Mutating a minibinder against a Clostridioides difficile rhodanese-like domain

The chemical problem at this site was to satisfy several kinds of surface at once: strand edges that needed backbone hydrogen bonds, hydrophobic helix faces that needed covering, and loops carrying charge. The target was a rhodanese-like domain-containing protein from Clostridioides difficile, and the binder had 67 residues. All structures and changes in binding came from computation, and none was measured at the bench.

Target sequence: MSVIKIEKALKLDKVIFVDVRTEGEYEEDHILNAINMPLFKNNEHNDVGTIYKMQGKHEAIQKGFDYVSYKLKDIYLQAAELALNYDNIVIYCARGGMRSGSIVNLLYH

Starting binder: QKLSPPLKNSAAFVVQNPKKGGEGAREKFIINFLKAIILAFYAEILAFEGVDEEELEEELEEFEKLL

Modelled complex:
Amino acid sequence: MSVIKIEKALKLDKVIFVDVRTEGEYEEDHILNAINMPLFKNNEHNDVGTIYKMQGKHEAIQKGFDYVSYKLKDIYLQAAELALNYDNIVIYCARGGMRSGSIVNLLYH
Amino acid sequence: QKLSPPLKNSAAFVVQNPKKGGEGAREKFIINFLKAIILAFYAEILAFEGVDEEELEEELEEFEKLL
Repeated sequence: MSVIKIEKALKLDKVIFVDVRTEGEYEEDHILNAINMPLFKNNEHNDVGTIYKMQGKHEAIQKGFDYVSYKLKDIYLQAAELALNYDNIVIYCARGGMRSGSIVNLLYH
Repeated sequence: QKLSPPLKNSAAFVVQNPKKGGEGAREKFIINFLKAIILAFYAEILAFEGVDEEELEEELEEFEKLL
């Protein structure tokens, strides 16, 4: 298992992208041909985010485990099936709050 | 594909499929998959913190060392 920049992952051979962001994030924009396997659905992501802000990181982690635990089998089985036809499975997620305001503004203007 | 800033800055975890089905190949796949999911889960939680990309990468790297 390797952690790499997404741009480097786009150059891999026999690769499939697995977007573990919410279904709303996937719908807005995603890597071409990526499959969405959300760790958090839209409402769950909102709930965990609210818990983070109001109660803190440890409480958010606990709630996050509640939501993810019942999805884990299905995500694993789907990934194992993808492994039959692909050499590289790239799981990617959000880095919310990871933007530089000035840099992002320059790229969009 | 041109990437919007949210996608360009995404955390990516590569799980390589062991092409040679030697001893422990399935177990290695399971372990590497679980590591990728744990890192993705932790990254999603850290994103609520509102820290910049450098700090998030540092926290993910420290967490990865524990795995």

In the starting model, the binder's N-terminal loop lay along target residues D29 to L32. Its single strand paired with target S2 to I4 on one side and I89 to C93 on the other. Its first helix presented F29, F33, F41 and F48 to largely hydrophobic surfaces, and its second passed near target R95. Each step mutated the parent, meaning the best binder up to that point.

1. The bottom line on L56F was improved predicted binding. In the binder's second helix, leucine had packed on target M98, whereas phenylalanine lay against target R95 and G96. A flat ring can cover an arginine side chain and the exposed backbone of a glycine, which may explain the gain. This became the parent.

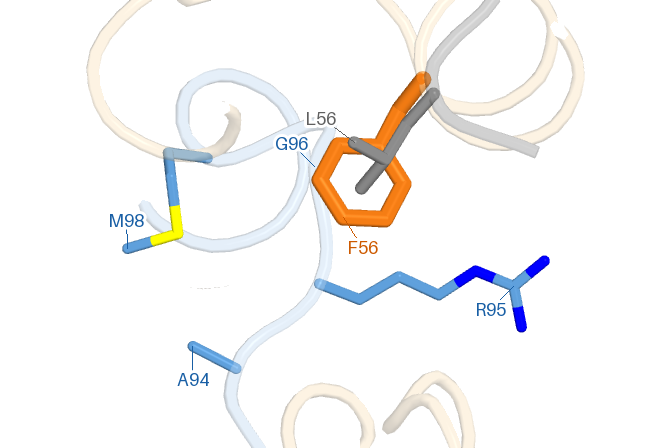
L56F near target R95, G96 and M98, with the old side chain gray, the new one orange and target residues blue. Each close-up shows one of several predicted models, with close polar atoms joined by dashes; only those that persist from model to model count as bonds in the text.

2. Compared with the parent, F56E/E57F was predicted to bind more weakly. Binder E56 hydrogen-bonded to the backbone of target G96 but gave up the ring's packing. Next door, F57 traded a salt bridge with target R95 for packing on target V3, I4 and K5. Losing the ring at 56 was a plausible cause, though the mutations were not separated, and both were dropped.

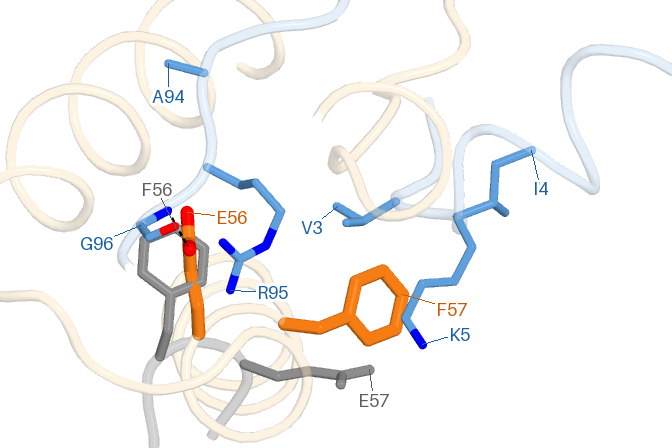
F56E/E57F beside target V3, K5, R95 and G96.

3. With P5M, the binder's predicted affinity held steady. The proline, in the N-terminal loop, had packed on target V104, while methionine found no lasting partner. That contact appeared dispensable, and the parent was retained.

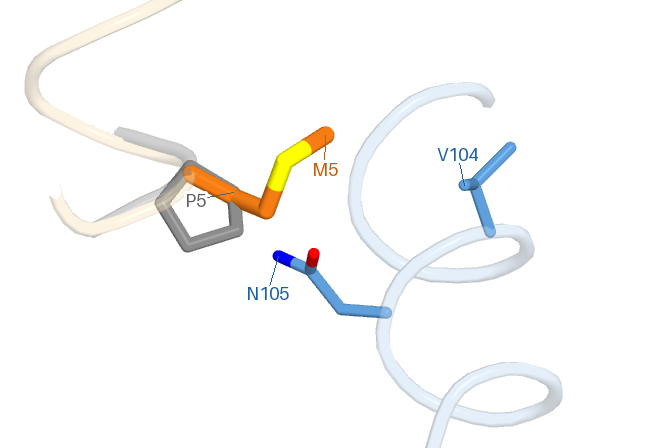
P5M near target V104 and N105.

4. Against the target, K8Q made for an essentially unchanged binder in the model. This loop lysine had formed a salt bridge with target E7, and glutamine only grazed target I6 and E7. Ion pairs exposed to water often contribute little, which would fit here. The mutation was not kept.

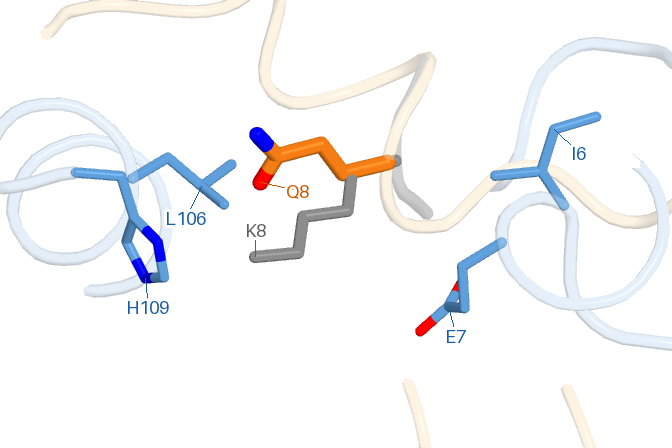
K8Q beside target I6 and E7.

5. The predicted effect of S10T/R26K was stronger binding. On the binder's strand, serine had made only glancing contacts, while threonine packed on target Y92 and C93. Position 26, in the first helix, had no steady target contact before or after. Threonine's extra methyl group and preference for strands made it the likelier contributor, but it was not tested alone. The pair went forward as the new parent.

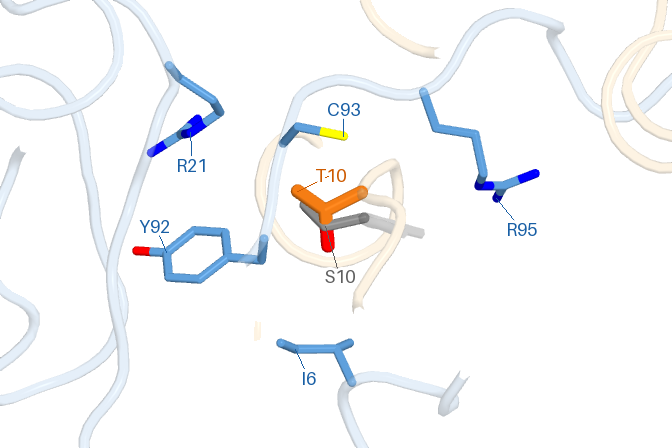
S10T near target I6, Y92 and C93.

6. Following E44M, the modelled complex was about equally stable. In the first helix, glutamate had hydrogen-bonded to the backbone of target A94 but sat close to the like charge of target E25. Methionine removed both interactions and packed on target L39, F40 and C93. The gains and losses may have cancelled, and the parent stayed.

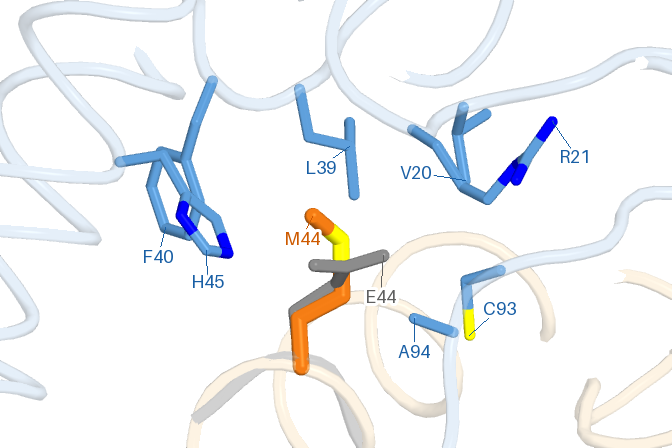
E44M among target L39, F40, C93 and A94.

7. For V14T/I37V/F56Y, the bottom line was no real change in predicted binding. Binder T14 kept the backbone pairing with target S2 but lost packing on target N88 and V90, and the shorter V37 only brushed target L39. Y56 preserved the ring contacts with target R95 and G96 and added a hydrogen bond to the G96 backbone. Opposing effects could have been hidden here. None of these was kept.

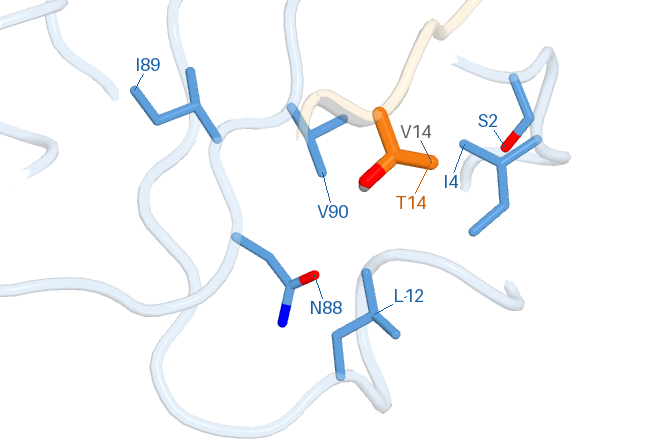
V14T near target S2, I4, N88 and V90.

8. Set against the parent, T10A/E44Q was equivalent in the prediction. Binder A10 still packed on target Y92 and touched I6 in place of C93. Q44 shed the charge near target E25, but packed only on target C93. Threonine at 10 therefore did not look indispensable, at least in this combination. The parent was unchanged.

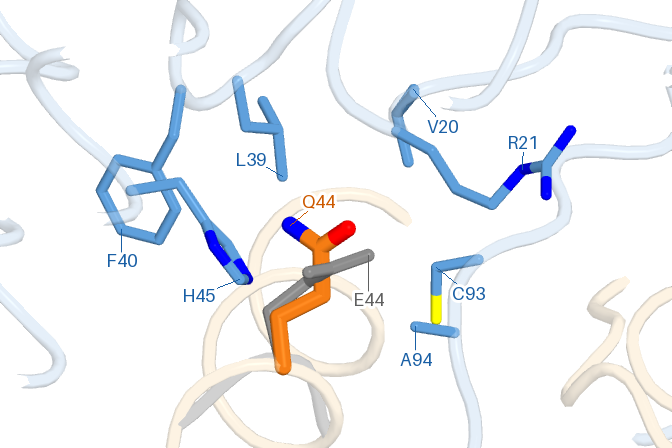
E44Q near target F40, C93 and A94.

9. When the binder carried V15L/Q16K, its predicted affinity fell. Binder L15 kept its backbone bond to target I89, but its side chain moved from target M1 to I89 and I91. K16 made a hydrogen bond to target N88, which glutamine had barely reached. Neighbouring binder V14 lost its packing on target S2 and V90, so the strand may have been seated less well. The pair was discarded.

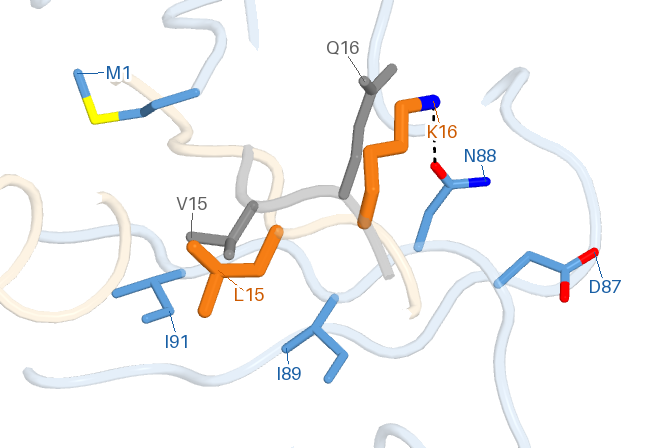
V15L/Q16K beside target M1, N88, I89 and I91.

10. K19L/I37E/F41D made for a binder predicted to be about as good as the parent. Binder L19 lost the lysine's hydrogen bond to the backbone of target L84, and E37 no longer packed firmly on target L39. F41 had nestled among target F40, I61, G64, F65 and V68; in a shifted pose, D41 lay against target V20, L39 and F40 and hydrogen-bonded to the L39 backbone. Charges in such hydrophobic surroundings are usually costly, and the contacts did not explain the tolerance. The parent was retained.

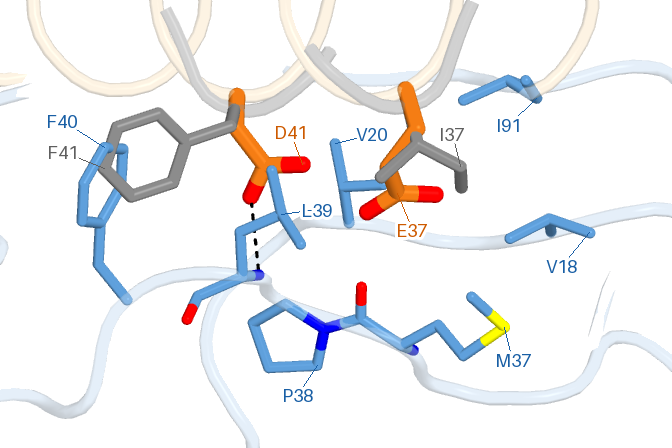
I37E/F41D near target V20, L39 and F40, with the old binder laid onto the new pose.

11. The expected effect of K8S was neither stronger nor weaker binding. In this parent the lysine only skimmed target E7, and serine did likewise. As with glutamine earlier, the position seemed undemanding, and the mutation was left behind.

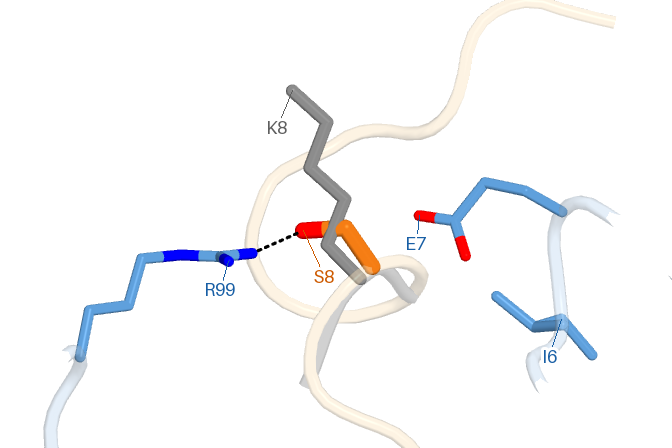
K8S near target I6 and E7.

12. After F13Q/E53L, the complex was predicted to be less stable. On the binder's strand, Q13 kept the backbone bond to target I91 but lost the ring's packing on target M1 and V3. In the second helix, L53 still touched target R95 but could not form the glutamate's salt bridges to R95 and R99. Either loss could have been responsible, and neither mutation was kept.

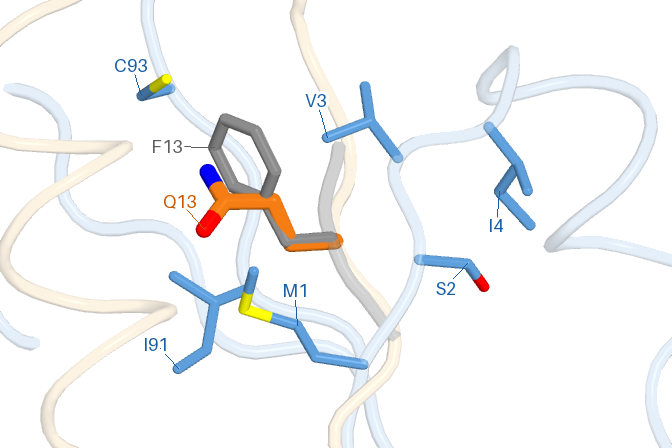
F13Q near target M1, V3 and I91.

13. Q1D/A47M/D52E came down to poorer predicted binding. Binder Q1 had hydrogen-bonded to the backbone of target H30 and L32 and packed on I31 and L32, whereas aspartate made no steady contact. M47 added packing on target A94, R95 and G96, and position 52 stayed marginal to target G97. Release of the N-terminus was the most evident suspect, although crowding by methionine could not be excluded. The parent stood.

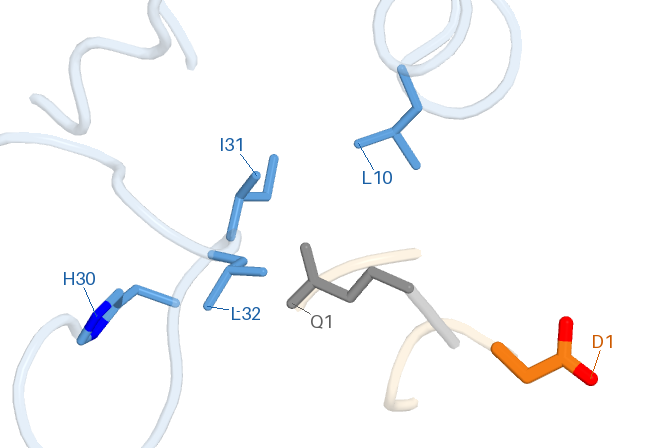
Q1D beside target H30, I31 and L32.

14. Relative to the parent, N9D/F13I/I45Q was predicted to be equivalent. Binder D9 kept the main-chain pairing with target R95 but lost the asparagine's additional hydrogen bond. I13 still packed on target M1, and Q45 held target I61 while losing Y52. Position 13 evidently did not require a ring in this setting. These mutations were not carried forward.

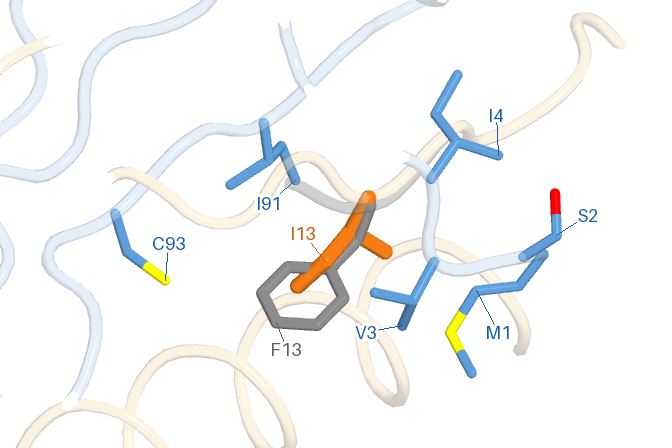
F13I near target M1, V3 and I91.

15. The binder was modified by K28A, and its computed affinity stayed level. Neither side chain at this first-helix position had a steady target contact, so there was little to gain or lose. The parent remained.

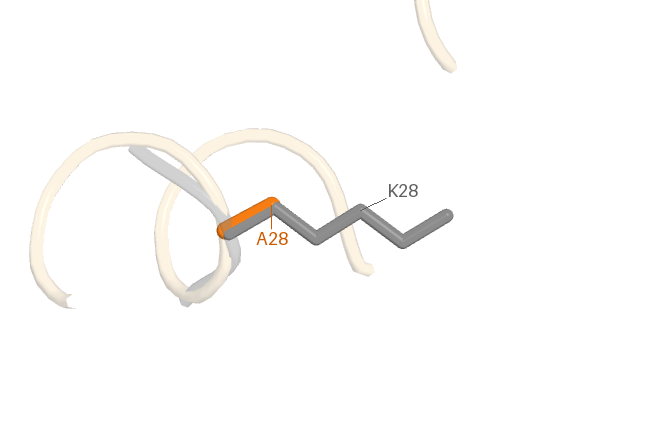
K28A, with no target residue close enough to be drawn.

16. Against the target, E44M/E57F/L66I made for a better predicted binder. Binder M44 again packed on target L39, F40 and C93 and removed the charge near target E25. F57 replaced salt bridges to target K5 and R95 with packing on V3 and R95, while position 66 stayed out of contact. E44M alone had been neutral, and E57F had appeared in a weaker design that lacked F56. The gain may therefore have depended on the combination, or on having both rings beside the arginine. This became the parent.

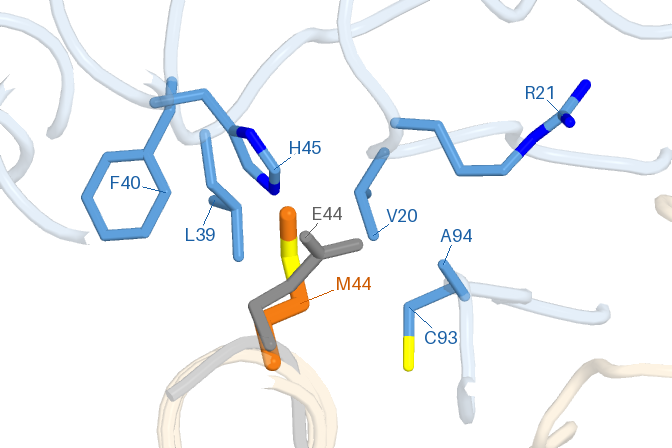
E44M among target L39, F40, H45 and C93.

17. N9W was predicted to make binding far weaker. Just ahead of the binder's strand, asparagine had hydrogen-bonded to target R95 through both backbone and side chain. Tryptophan merely packed on it, and binder V14 and V15 lost packing further along the strand. Since aspartate had been tolerated with the backbone bond intact, the bulky indole probably disrupted that pairing. The mutation was rejected.

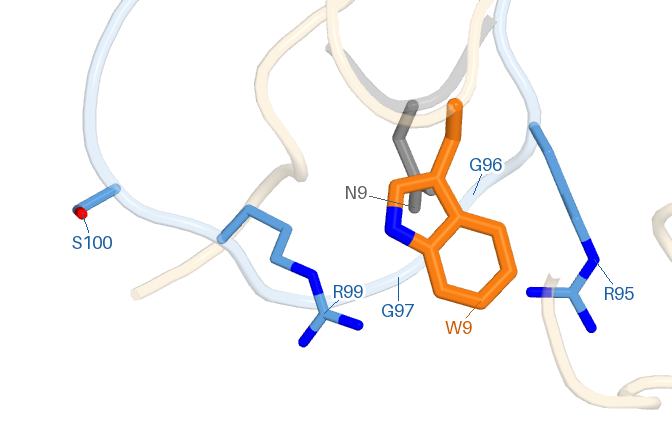
N9W beside target R95, G96 and R99.

18. Following L7P/N9K/T10L, the modelled complex was less stable. Binder P7 kept contact with target D29 but lost H30, K9 preserved the backbone bond to target R95, and L10 packed on target I6, I31 and Y92. Binder Q1 lost its hydrogen bonds to target H30 and L32. Proline may have redirected the loop, though the other mutations could also have contributed. The parent was kept.

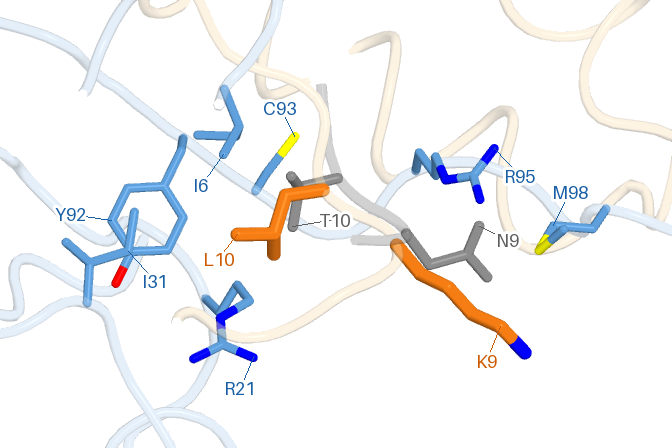
N9K/T10L near target I6, I31, Y92 and R95.

19. The bottom line on L7P/V14L was poorer predicted binding. Binder P7 now lay on target R21, H30 and Y92, while L14 kept its backbone pairing and exchanged packing on target S2 and V90 for L12. Binder Q1 again lost its hydrogen bonds. That repeat pointed towards the shared proline without proving it responsible, and the pair was dropped.

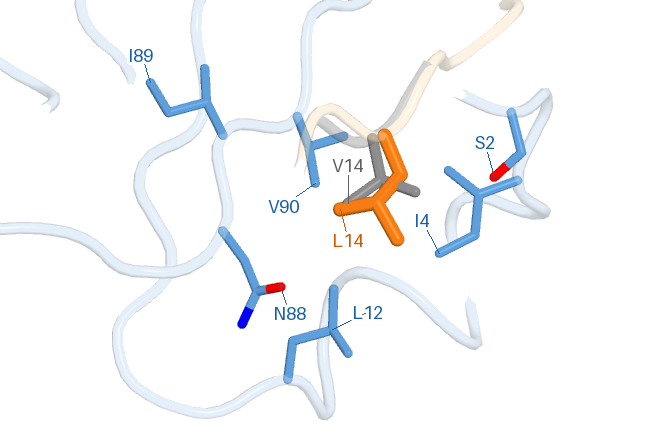
V14L near target S2, I4, L12 and V90.

The best design was the one from step 16, carrying S10T/R26K/E44M/L56F/E57F/L66I. It was predicted to bind far better than the starting binder, with a confidently modelled interface.

Final binder: QKLSPPLKNTAAFVVQNPKKGGEGAKEKFIINFLKAIILAFYAMILAFEGVDEEEFFEELEEFEKIL

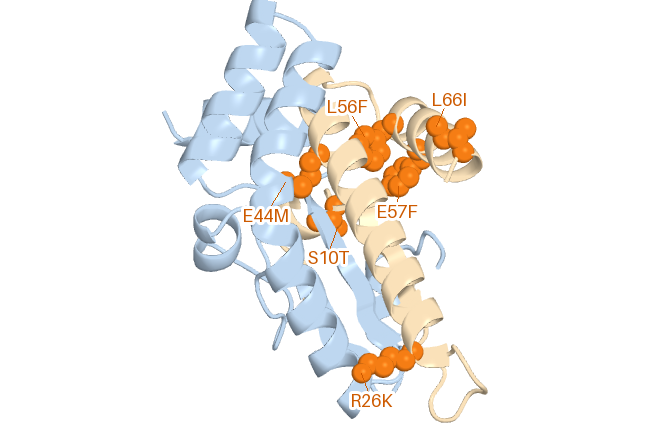
The final complex, with the target pale blue, the binder pale orange and the side chains that differ from the start shown as orange spheres.

The predictions favored a binder whose residues 9 to 15 kept their backbone pairing with the target's strand edges and R95. On the binder, that went with a small polar residue at 9, a compact one at 10, a hydrophobe at 13 and valines at 14 and 15. Q1 and L7 were favored for holding the N-terminal loop against target D29 to L32.

Around target R95, the predictions favored an aromatic ring at binder position 56, the only improvement traced to a single mutation. The best design also had F57 and E53 there, and M44 against target L39, F40 and C93. Binder F29, F33, F41 and F48 covered the target's hydrophobic helices, although only F41 was varied and its replacement was tolerated in a shifted pose. Positions 5, 8 and 28 mattered little.

The clearest thing to avoid was tryptophan at binder position 9. Proline at 7, aspartate at 1, leucine at 15, glutamate at 56 and the pairing of Q13 with L53 also appeared only in designs predicted to be weaker, though none was tested on its own.